Q: The target is UPF0225 protein FC770_16275, from Actinomycetes: MQPECPCGGSDAERATYDACCGRFHRGSERPATAEELMRSRYSAFALGLDDWVFTTWHPRTRPDDVRSDPTTTWTGLEILDTADGGPGDETGEVEFVATWRTAEGQEGRMHERSRFARRAGRWLYVDGDVDNDVDGAPLTP

The starting antibody Fv, numbered sequentially along each chain, is: VH: QITLKESGPTLVKPTQTLTLTCTVSGFSTKYYEVHWIRQPPGKALEWLGVIDALDLDDYNAAFMSRLTITKDNSKNQVVLTMNNMDPVDTATYYCARTENKIGGFAYWGQGTLVTVSS VL: DIQMTQSPSSLSASVGDRVTITCKASQDIELLLAWYQQKPGKAPKLLIYDASKRFTGVPDRFSGSGYGTDFTFTISSLQPEDIATYFCQQDYDDELTFGQGTKLEIK

Predicted structure:
């Protein structure tokens, strides 16, 4: 059947990848809110879509390259809070917990409050306050 | 070596449409946004607009009714189209790019002077 | 849009002098301000970003400071090759704006 979106889906009608983050990754729609962008970036990290992660990162804060760790599997996403980030806003924040596992079986949680800004009609990831429960945690969305 | 180069006509008559091409090398327009900025003789720089890696364009509100920015990633070219040119639009036109983690425009083309007169 | 006002509009100084140029934003732009040097007939050249950070290859004599609405650009010891026009630019809003420029001459 159709695969579930890595982000867990934004609602019942957008549970599958194709109906949720896939619409952004293939370019048929664009994220209208900071949360939609954040979910799309989480799914891109989970699927190794490094181009999406790079091009949706604000140039002011963006690293020179983005490389997914192929030994890391992202296993879940929970949105805890949002502040602003709606269709008419210029900035937004999304607080979330993401879970991950390595090929060696190490597991962890990452808690971030991410900041987003709207530029040129689109949302971009800026930076965030990150807290991991394990040293050497992977690069976060 | 990152380079940008503007090309197109240097003389345009009032009411005509200006088309300028920015050809880039050393990077791909699939990944980096390109901006258009102009400078009337002896005056301040004016930001005109941008097209980003995801083909989203945005414009200075003062010019948006007559500006279009498009690109062809396969040619690494970004095209500025400006309708209804007027003598006050006489300026040097630049394309420019930011650098990662750097605020502002780290890379500029040499610029091309476009004169609008009859 | 956010208006950027520079002062002075022109300035003469001697080699070795300390030169100071100011830029004022019409609203709070935090530290999101850049400074450029432009020599006649040439494209602008980025010197300072985020109010105070020197771009790669920019000599130590160039510095910047400020936060919010008031920003200062300084050349600690003016050199002959520093003859140029200097511009500030806000990078806070997606409709980017530049100061009108300060023309610097050596007397």
């Amino acid at each position: 059947m159709q695969p579930e979106c890595p982000c867990g889906g934004s609602d019942a009608e957008r549970a599958t990848y194709d109906a949720c983050c896939g619409r952004f990754h293939r370019g048929s729609e664009r994220p209208a809110t900071a949360e939609e962008l954040m979910r799309s970036r989480y799914s891109a990290f989970a699927l190794g879509l490094d181009d999406w992660v790079f091009t949706t990162w604000h140039p002011r804060t963006r690293p020179d390259d983005v490389r997914s760790d192929p030994t890391t599997t992202w296993t879940g996403l929970e949105i805890l809070d949002t502040a602003d980030g709606g269709p008419g806003d210029e900035t937004g924040e999304v607080e979330f917990v993401a879970t991950w596992r390595t090929a060696e079986g190490q597991e962890g949680r990452m808690h971030e409050r991410s900041r987003f800004a709207r530029r040129a009609g689109r949302w971009l990831y800026v930076d965030g306050d990150v807290d991991n429960d394990v040293d050497g945690a992977p690069l976060t969305p | 070596q990152i380079t940008l180069k503007e090309s197109g006509p240097t003389l345009v008559k009032p009411t005509q449409t200006l088309t300028l091409t920015c050809t880039v090398s050393g990077f791909s327009t699939k990944y980096y946004e390109v901006h258009w900025i102009r400078q009337p003789p002896g005056k301040a720089l004016e930001w005109l607009g941008v097209i980003d890696a995801l083909d989203l364009d945005d414009y200075n509100a003062a010019f948006m009714s007559r500006l279009t920015i498009t690109k062809d990633n396969s040619k690494n070219q970004v095209v500025l189209t400006m309708n209804n040119m007027d003598p006050v639009d006489t300026a040097t036109y630049y394309c420019a790019r930011t650098e990662n983690k750097i605020g502002g425009f780290a890379y500029w083309g040499q610029g091309t002077l476009v004169t609008v007169s009859s | 849009d956010i208006q950027m006002t520079q002062s002075p509009s022109s300035l003469s100084a001697s080699v070795g002098d300390r030169v100071t140029i100011t830029c004022k934003a019409s609203q709070d732009i935090e530290l999101l301000l850049a400074w450029y040097q432009q020599k006649p007939g040439k494209a602008p050249k980025l010197l300072i970003y985020d109010a105070s950070k020197r771009f790669t290859g920019v000599p130590d004599r160039f510095s910047g400071s400020g936060y919010g609405t008031d920003f200062t650009f300084t050349i600690s010891s003016l050199q002959p090759e520093d003859i140029a026009t200097y511009f500030c630019q806000q990078d806070y809003d997606d409709e980017l704006t530049f100061g009108q420029g300060t023309k610097l001459e050596i007397k």

A: All structures and binding outcomes here are computed predictions, and none comes from an assay.

Q: What does heavy L54R do?

A: Heavy L54, in CDR-H2, rests against target W52 and T55. With arginine, predicted binding is improved, and this variant becomes the baseline. The new side chain still meets target W52 but gives up T55. A longer, more flexible residue may fit better beside the tryptophan, though the contacts alone do not explain the gain.

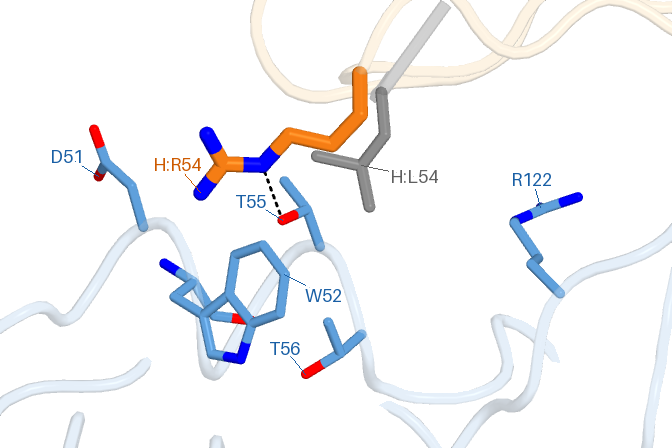
Heavy L54R near target W52, T55 and R122, with the old side chain gray, the new one orange and target residues blue. In every panel, a dashed line is a polar contact in that particular model; the text counts only contacts that most of the models share.

Q: What about heavy N100P, in CDR-H3?

A: Heavy N100 hydrogen-bonds to target R62 and D64 and lies against P63. Proline brings a large predicted loss, so asparagine stays. The variant cannot be placed reliably on the target. Proline lacks the side-chain amide and restricts the backbone, so it probably removes the hydrogen bonds and may also distort the loop.

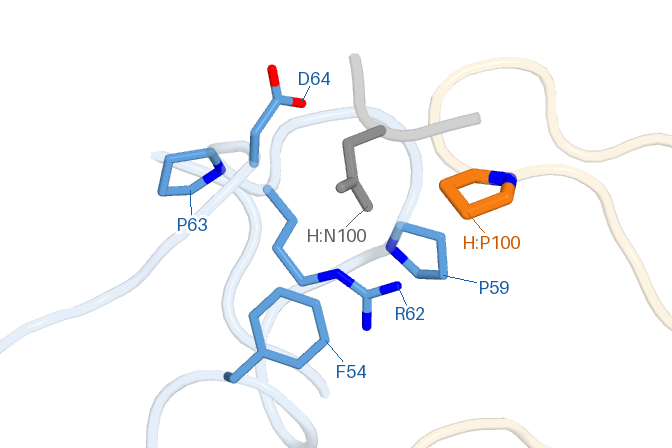
Heavy N100P with target R62, P63 and D64.

Q: Heavy D52R reverses a charge in CDR-H2. How does it fare?

A: Heavy D52 sits against target R122 and forms a salt bridge with it. The variant is expected to be a far weaker binder and is dropped. No dependable bound arrangement emerges, likely because an attractive pair is replaced by arginines that repel each other.

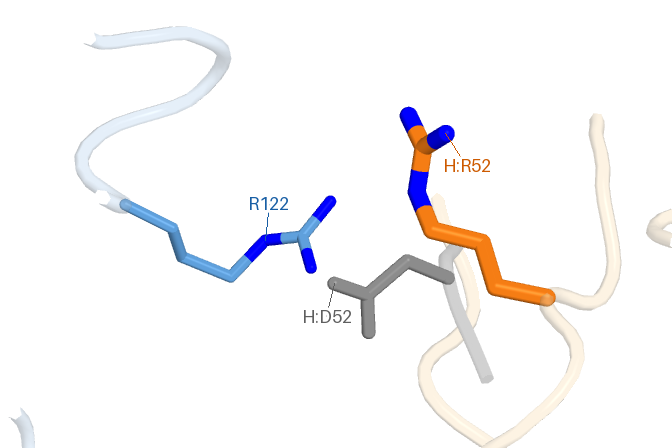
Heavy D52R with target R122.

Q: And heavy T98K?

A: Heavy T98, in CDR-H3, only grazes target P59. Lysine is expected to hurt, so the baseline stands. Its positive charge comes close to target R119, and repulsion is a plausible cause. Elsewhere, heavy K30 gains a salt bridge with target D51, heavy R54 reaches target T55, and heavy K101 trades target P63 for T61, but these shifts apparently do not compensate.

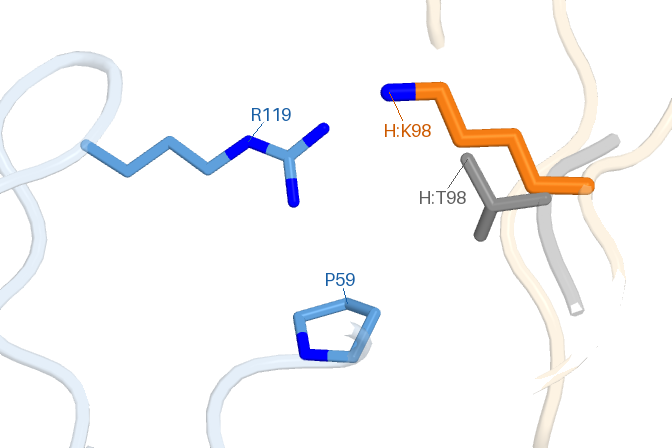
Heavy T98K with target P59 and R119.

Q: What happens with heavy E33Y, in CDR-H1?

A: Heavy E33 makes a salt bridge with target R62. Predicted binding is sharply reduced, and glutamate is retained. The modelled complex is too uncertain to supply new contacts. Tyrosine cannot replace the negative charge, and its ring may also be too bulky here.

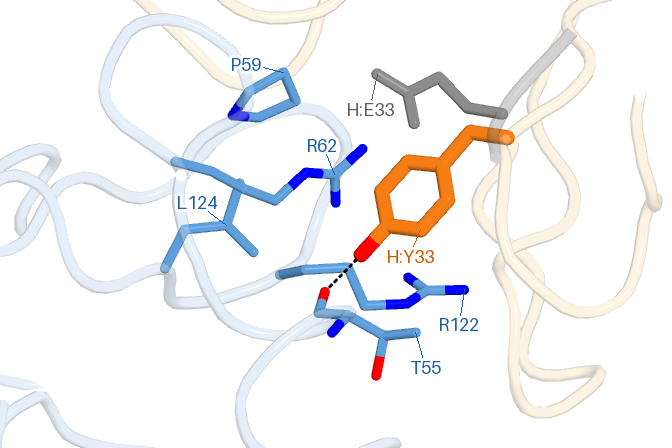
Heavy E33Y with target P59, R62 and R122.

Q: How does heavy K101G turn out?

A: Heavy K101, in CDR-H3, contacts target R62 and P63, and its backbone hydrogen-bonds to that of target P59. Glycine gives a predicted gain and joins the baseline. It keeps the bond to target P59 and adds a backbone bond to R62. Heavy I102 now pairs its backbone with that of target R60, and heavy N100 settles against target D64. Removing the long, positive side chain probably lets the loop lie closer to this arginine-rich stretch.

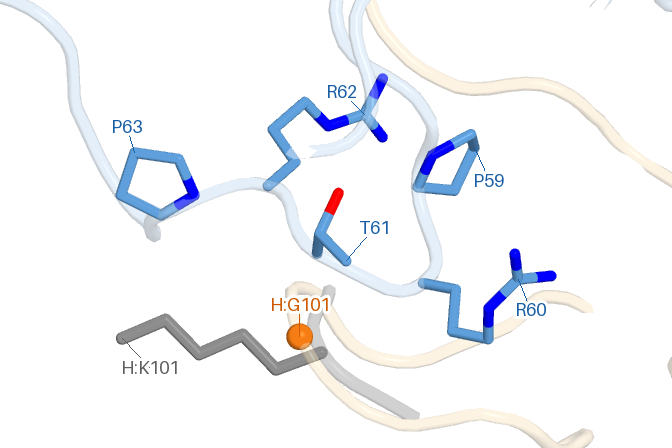
Heavy K101G with the target segment from P59 to P63.

Q: What about heavy G103Y in the same loop?

A: Heavy G103 makes only glancing contact with target R60. Tyrosine is expected to hurt badly and is not kept. It does lean on target R60, but light D91 loses its backbone hydrogen bond to that residue, and heavy N100 fits less closely against target D64. The ring seems to make its contact by crowding out existing ones.

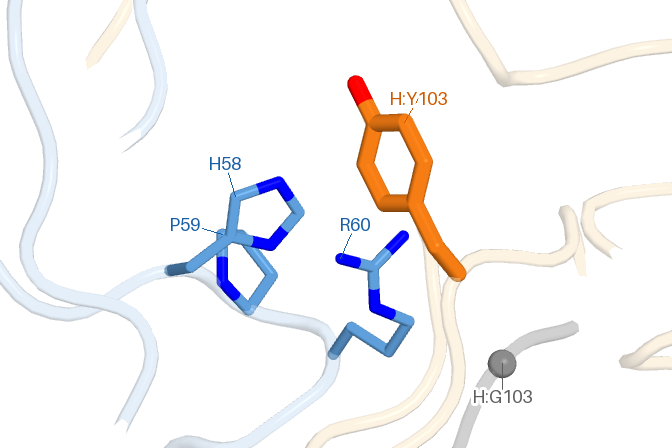
Heavy G103Y with target H58, P59 and R60.

Q: Back in CDR-H2, what comes of heavy L56G?

A: Heavy L56 lies against target R30 and R122. The glycine variant is expected to be a stronger binder and becomes the baseline. Glycine itself only skims target A120 and R122, but heavy R54 gains a backbone hydrogen bond to target R122. Less bulk or more backbone freedom may let the loop settle into a better position.

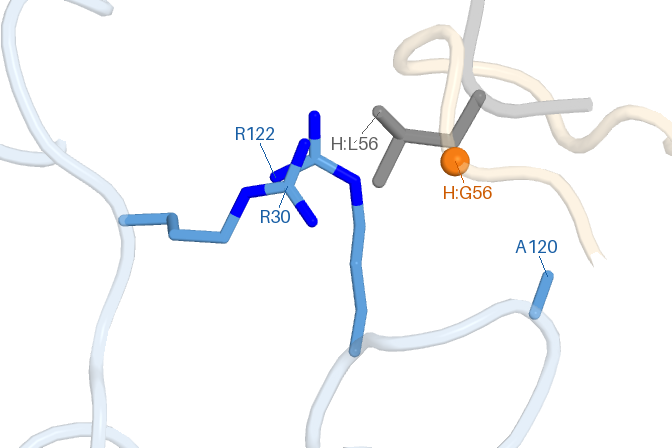
Heavy L56G with target R30, A120 and R122.

Q: What does the charge reversal heavy E99K do?

A: Heavy E99, in CDR-H3, sits near target D64, which is also negative. Predicted binding is essentially unchanged, so glutamate stays. Lysine just brushes target P59 and forms no salt bridge with D64, which suggests that the original repulsion costs little or that its removal is offset.

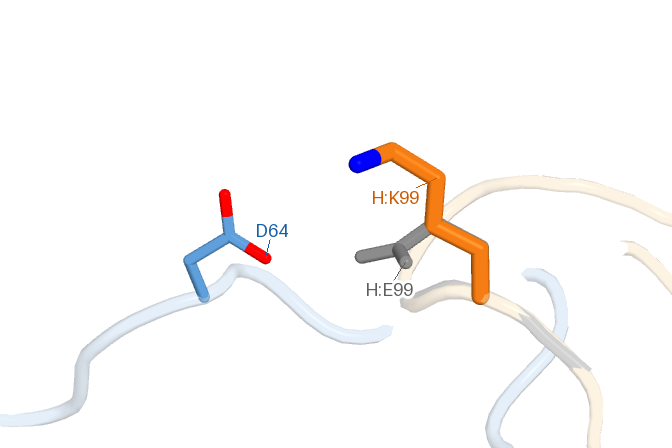
Heavy E99K with target D64.

Q: And heavy Y31W, in CDR-H1?

A: Heavy Y31 hydrogen-bonds to target D51 and rests on both D51 and F54. There is no clear predicted gain or loss, and the baseline holds. Tryptophan covers the same residues and reaches target T55, but lacks the hydrogen bond. Covering this patch may matter more than that bond.

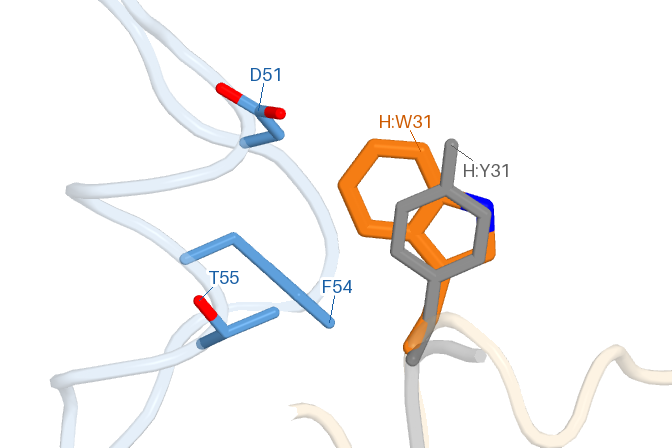
Heavy Y31W with target D51, F54 and T55.

Q: How does heavy G101N compare with the baseline?

A: Heavy G101 pairs its backbone with those of target P59 and R62. The variant is expected to bind about as well, so glycine remains. Asparagine preserves that pairing, and light D94 picks up contact with target R119. Glycine is apparently not essential, so the earlier gain more likely comes from shedding lysine's length or charge.

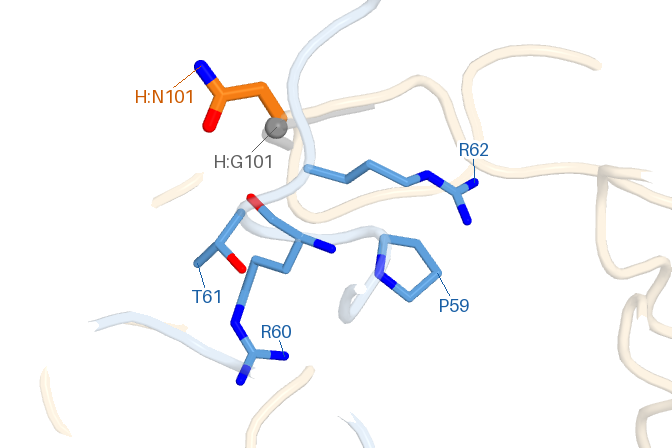
Heavy G101N with the target segment from P59 to R62.

Q: What follows from heavy R54M?

A: In the baseline, heavy R54 touches target W52 and T55 and makes a backbone hydrogen bond to R122. Methionine is expected to help, and it is carried forward. It nestles against target W52, T55 and R122, though that bond is gone. New backbone hydrogen bonds link heavy D55 to target R30 and light D91 to target R119. Methionine is unbranched and flexible, and it plausibly offers the reach that leucine lacks without putting a positive charge beside target R122.

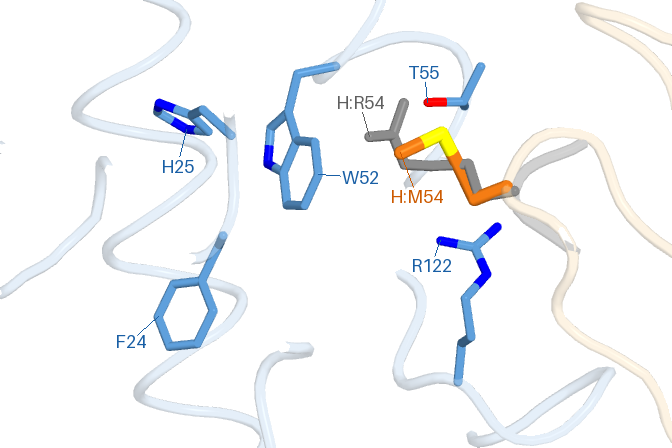
Heavy R54M with target W52, T55 and R122.

Q: What if the aromatic ring is removed, with heavy Y31L?

A: Heavy Y31 still covers target D51 and F54 and hydrogen-bonds to D51. Predicted binding stays about level, and tyrosine is kept. Leucine touches both residues without the bond. Heavy V50 and D52 lose contact with target A120, and heavy D55 loses its bond to target R30. As with tryptophan, a sizeable hydrophobic side chain seems sufficient.

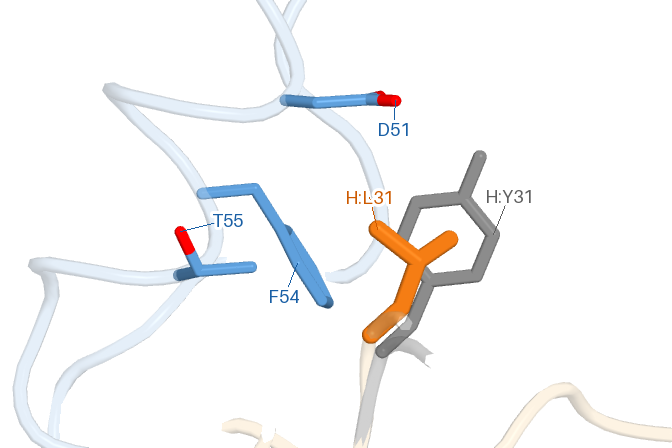
Heavy Y31L with target D51, F54 and T55.

Q: What about heavy D58A?

A: Heavy D58, in CDR-H2, rests against target A120. The edit is predicted to be roughly neutral and is not adopted. Alanine keeps that contact, so the acid appears dispensable. Heavy E33 switches its salt bridge from target R62 to R119, and light D94 gains hydrogen bonds to the backbone of target A120 and G121. Light D91 loses its salt bridge with target R60 and its backbone bond to R119. These changes may cancel out.

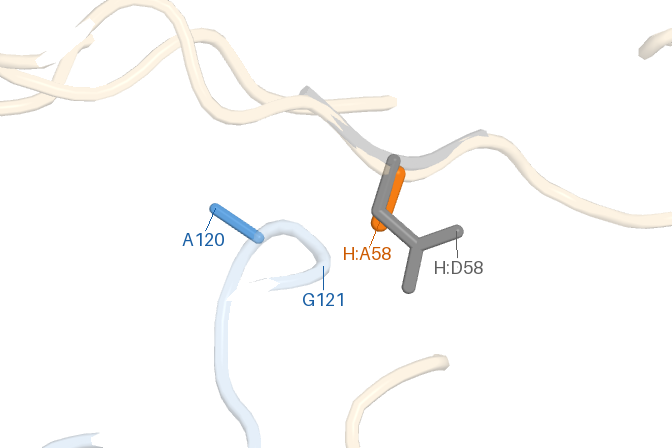
Heavy D58A with target A120 and G121.

Q: In CDR-L3, how does light Y92P fare?

A: Light Y92 has only marginal contact with target R119. Predicted binding hardly moves, so the baseline stays. Proline has no consistent contact with the target. Among other shifts, heavy E33 again exchanges target R62 for R119, and heavy N100 meets target F54. The tyrosine probably contributes little to the interface.

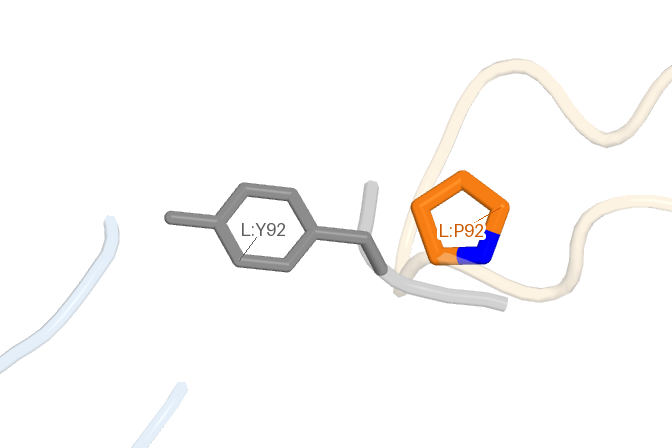
Light Y92P, with no target residue near enough to be drawn.

Q: What is the effect of heavy N100Y?

A: Heavy N100 hydrogen-bonds to target R62 and D64 while fitting against P63 and D64. The variant is expected to be a much weaker binder and is set aside. Tyrosine still touches target P63 and D64, but the hydrogen bonds vanish. Other contacts rearrange, with heavy Y31 gaining a backbone bond to target R62 and heavy E33 moving to target R119. Together with the proline result, this points to a need for asparagine's compact, hydrogen-bonding amide.

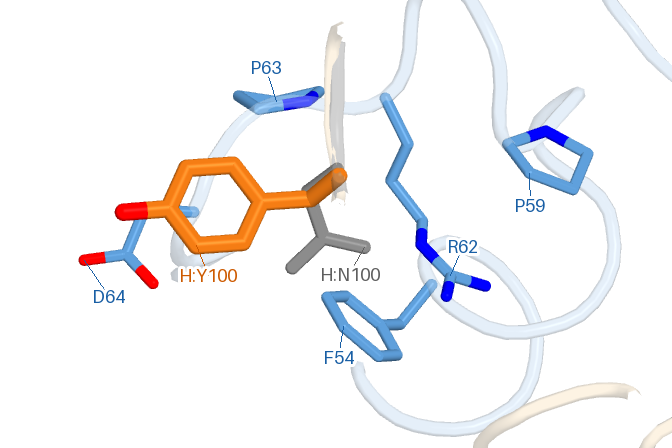
Heavy N100Y with target R62, P63 and D64.

Q: And light D94E?

A: Light D94, in CDR-L3, contacts target R119 and sits near the similarly charged target E90. Predicted binding is about the same, and aspartate stays. Glutamate reaches target R118 as well as R119 and hydrogen-bonds to the backbone of G121. The contacts do not explain why this brings no benefit.

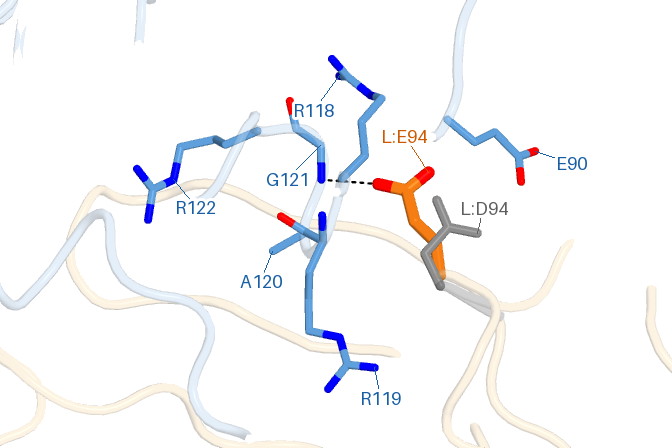
Light D94E with target E90, R118, R119 and G121.

Q: Which design is best overall?

A: It carries heavy L54M, reached by way of arginine, along with heavy L56G and K101G. It is expected to be a far stronger binder than the start, and its interface is modelled with confidence. Its sequence is: VH: QITLKESGPTLVKPTQTLTLTCTVSGFSTKYYEVHWIRQPPGKALEWLGVIDAMDGDDYNAAFMSRLTITKDNSKNQVVLTMNNMDPVDTATYYCARTENGIGGFAYWGQGTLVTVSS VL: DIQMTQSPSSLSASVGDRVTITCKASQDIELLLAWYQQKPGKAPKLLIYDASKRFTGVPDRFSGSGYGTDFTFTISSLQPEDIATYFCQQDYDDELTFGQGTKLEIK

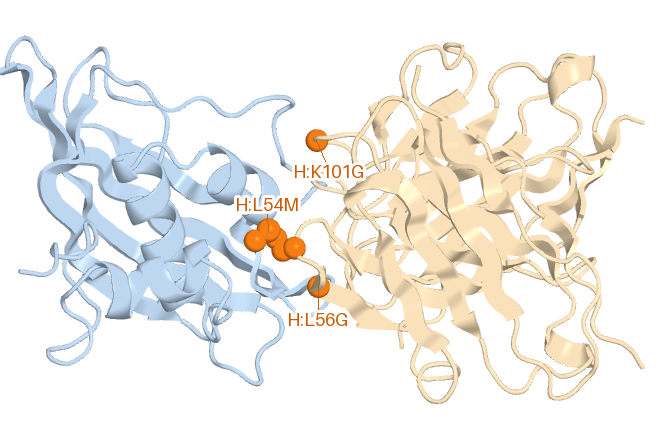
The whole final complex, with the target pale blue, the binder pale orange and side chains that differ from the start as orange spheres.

Q: What does this target want from a binder?

A: The predictions favor acids facing its arginines: heavy E33 at target R62 and heavy D52 at target R122. Light D91 likewise pairs with target R60 and R119, though no variant tests it. In CDR-H3, they favor asparagine at heavy 100 for its hydrogen bonds, glycine or asparagine at heavy 101 for close backbone pairing, and glycine over a bulky ring at heavy 103. In CDR-H2, they favor flexible, uncharged methionine at heavy 54, against target W52 and T55, and glycine at heavy 56.

Heavy 31 accepts tyrosine, tryptophan or leucine, and heavy 58 and 99 and light 92 and 94 tolerate the edits tried. The predictions argue against positive charge at heavy 52 or 98, a long lysine at heavy 101, and any edit that strips the acid from heavy 33 or the amide from heavy 100.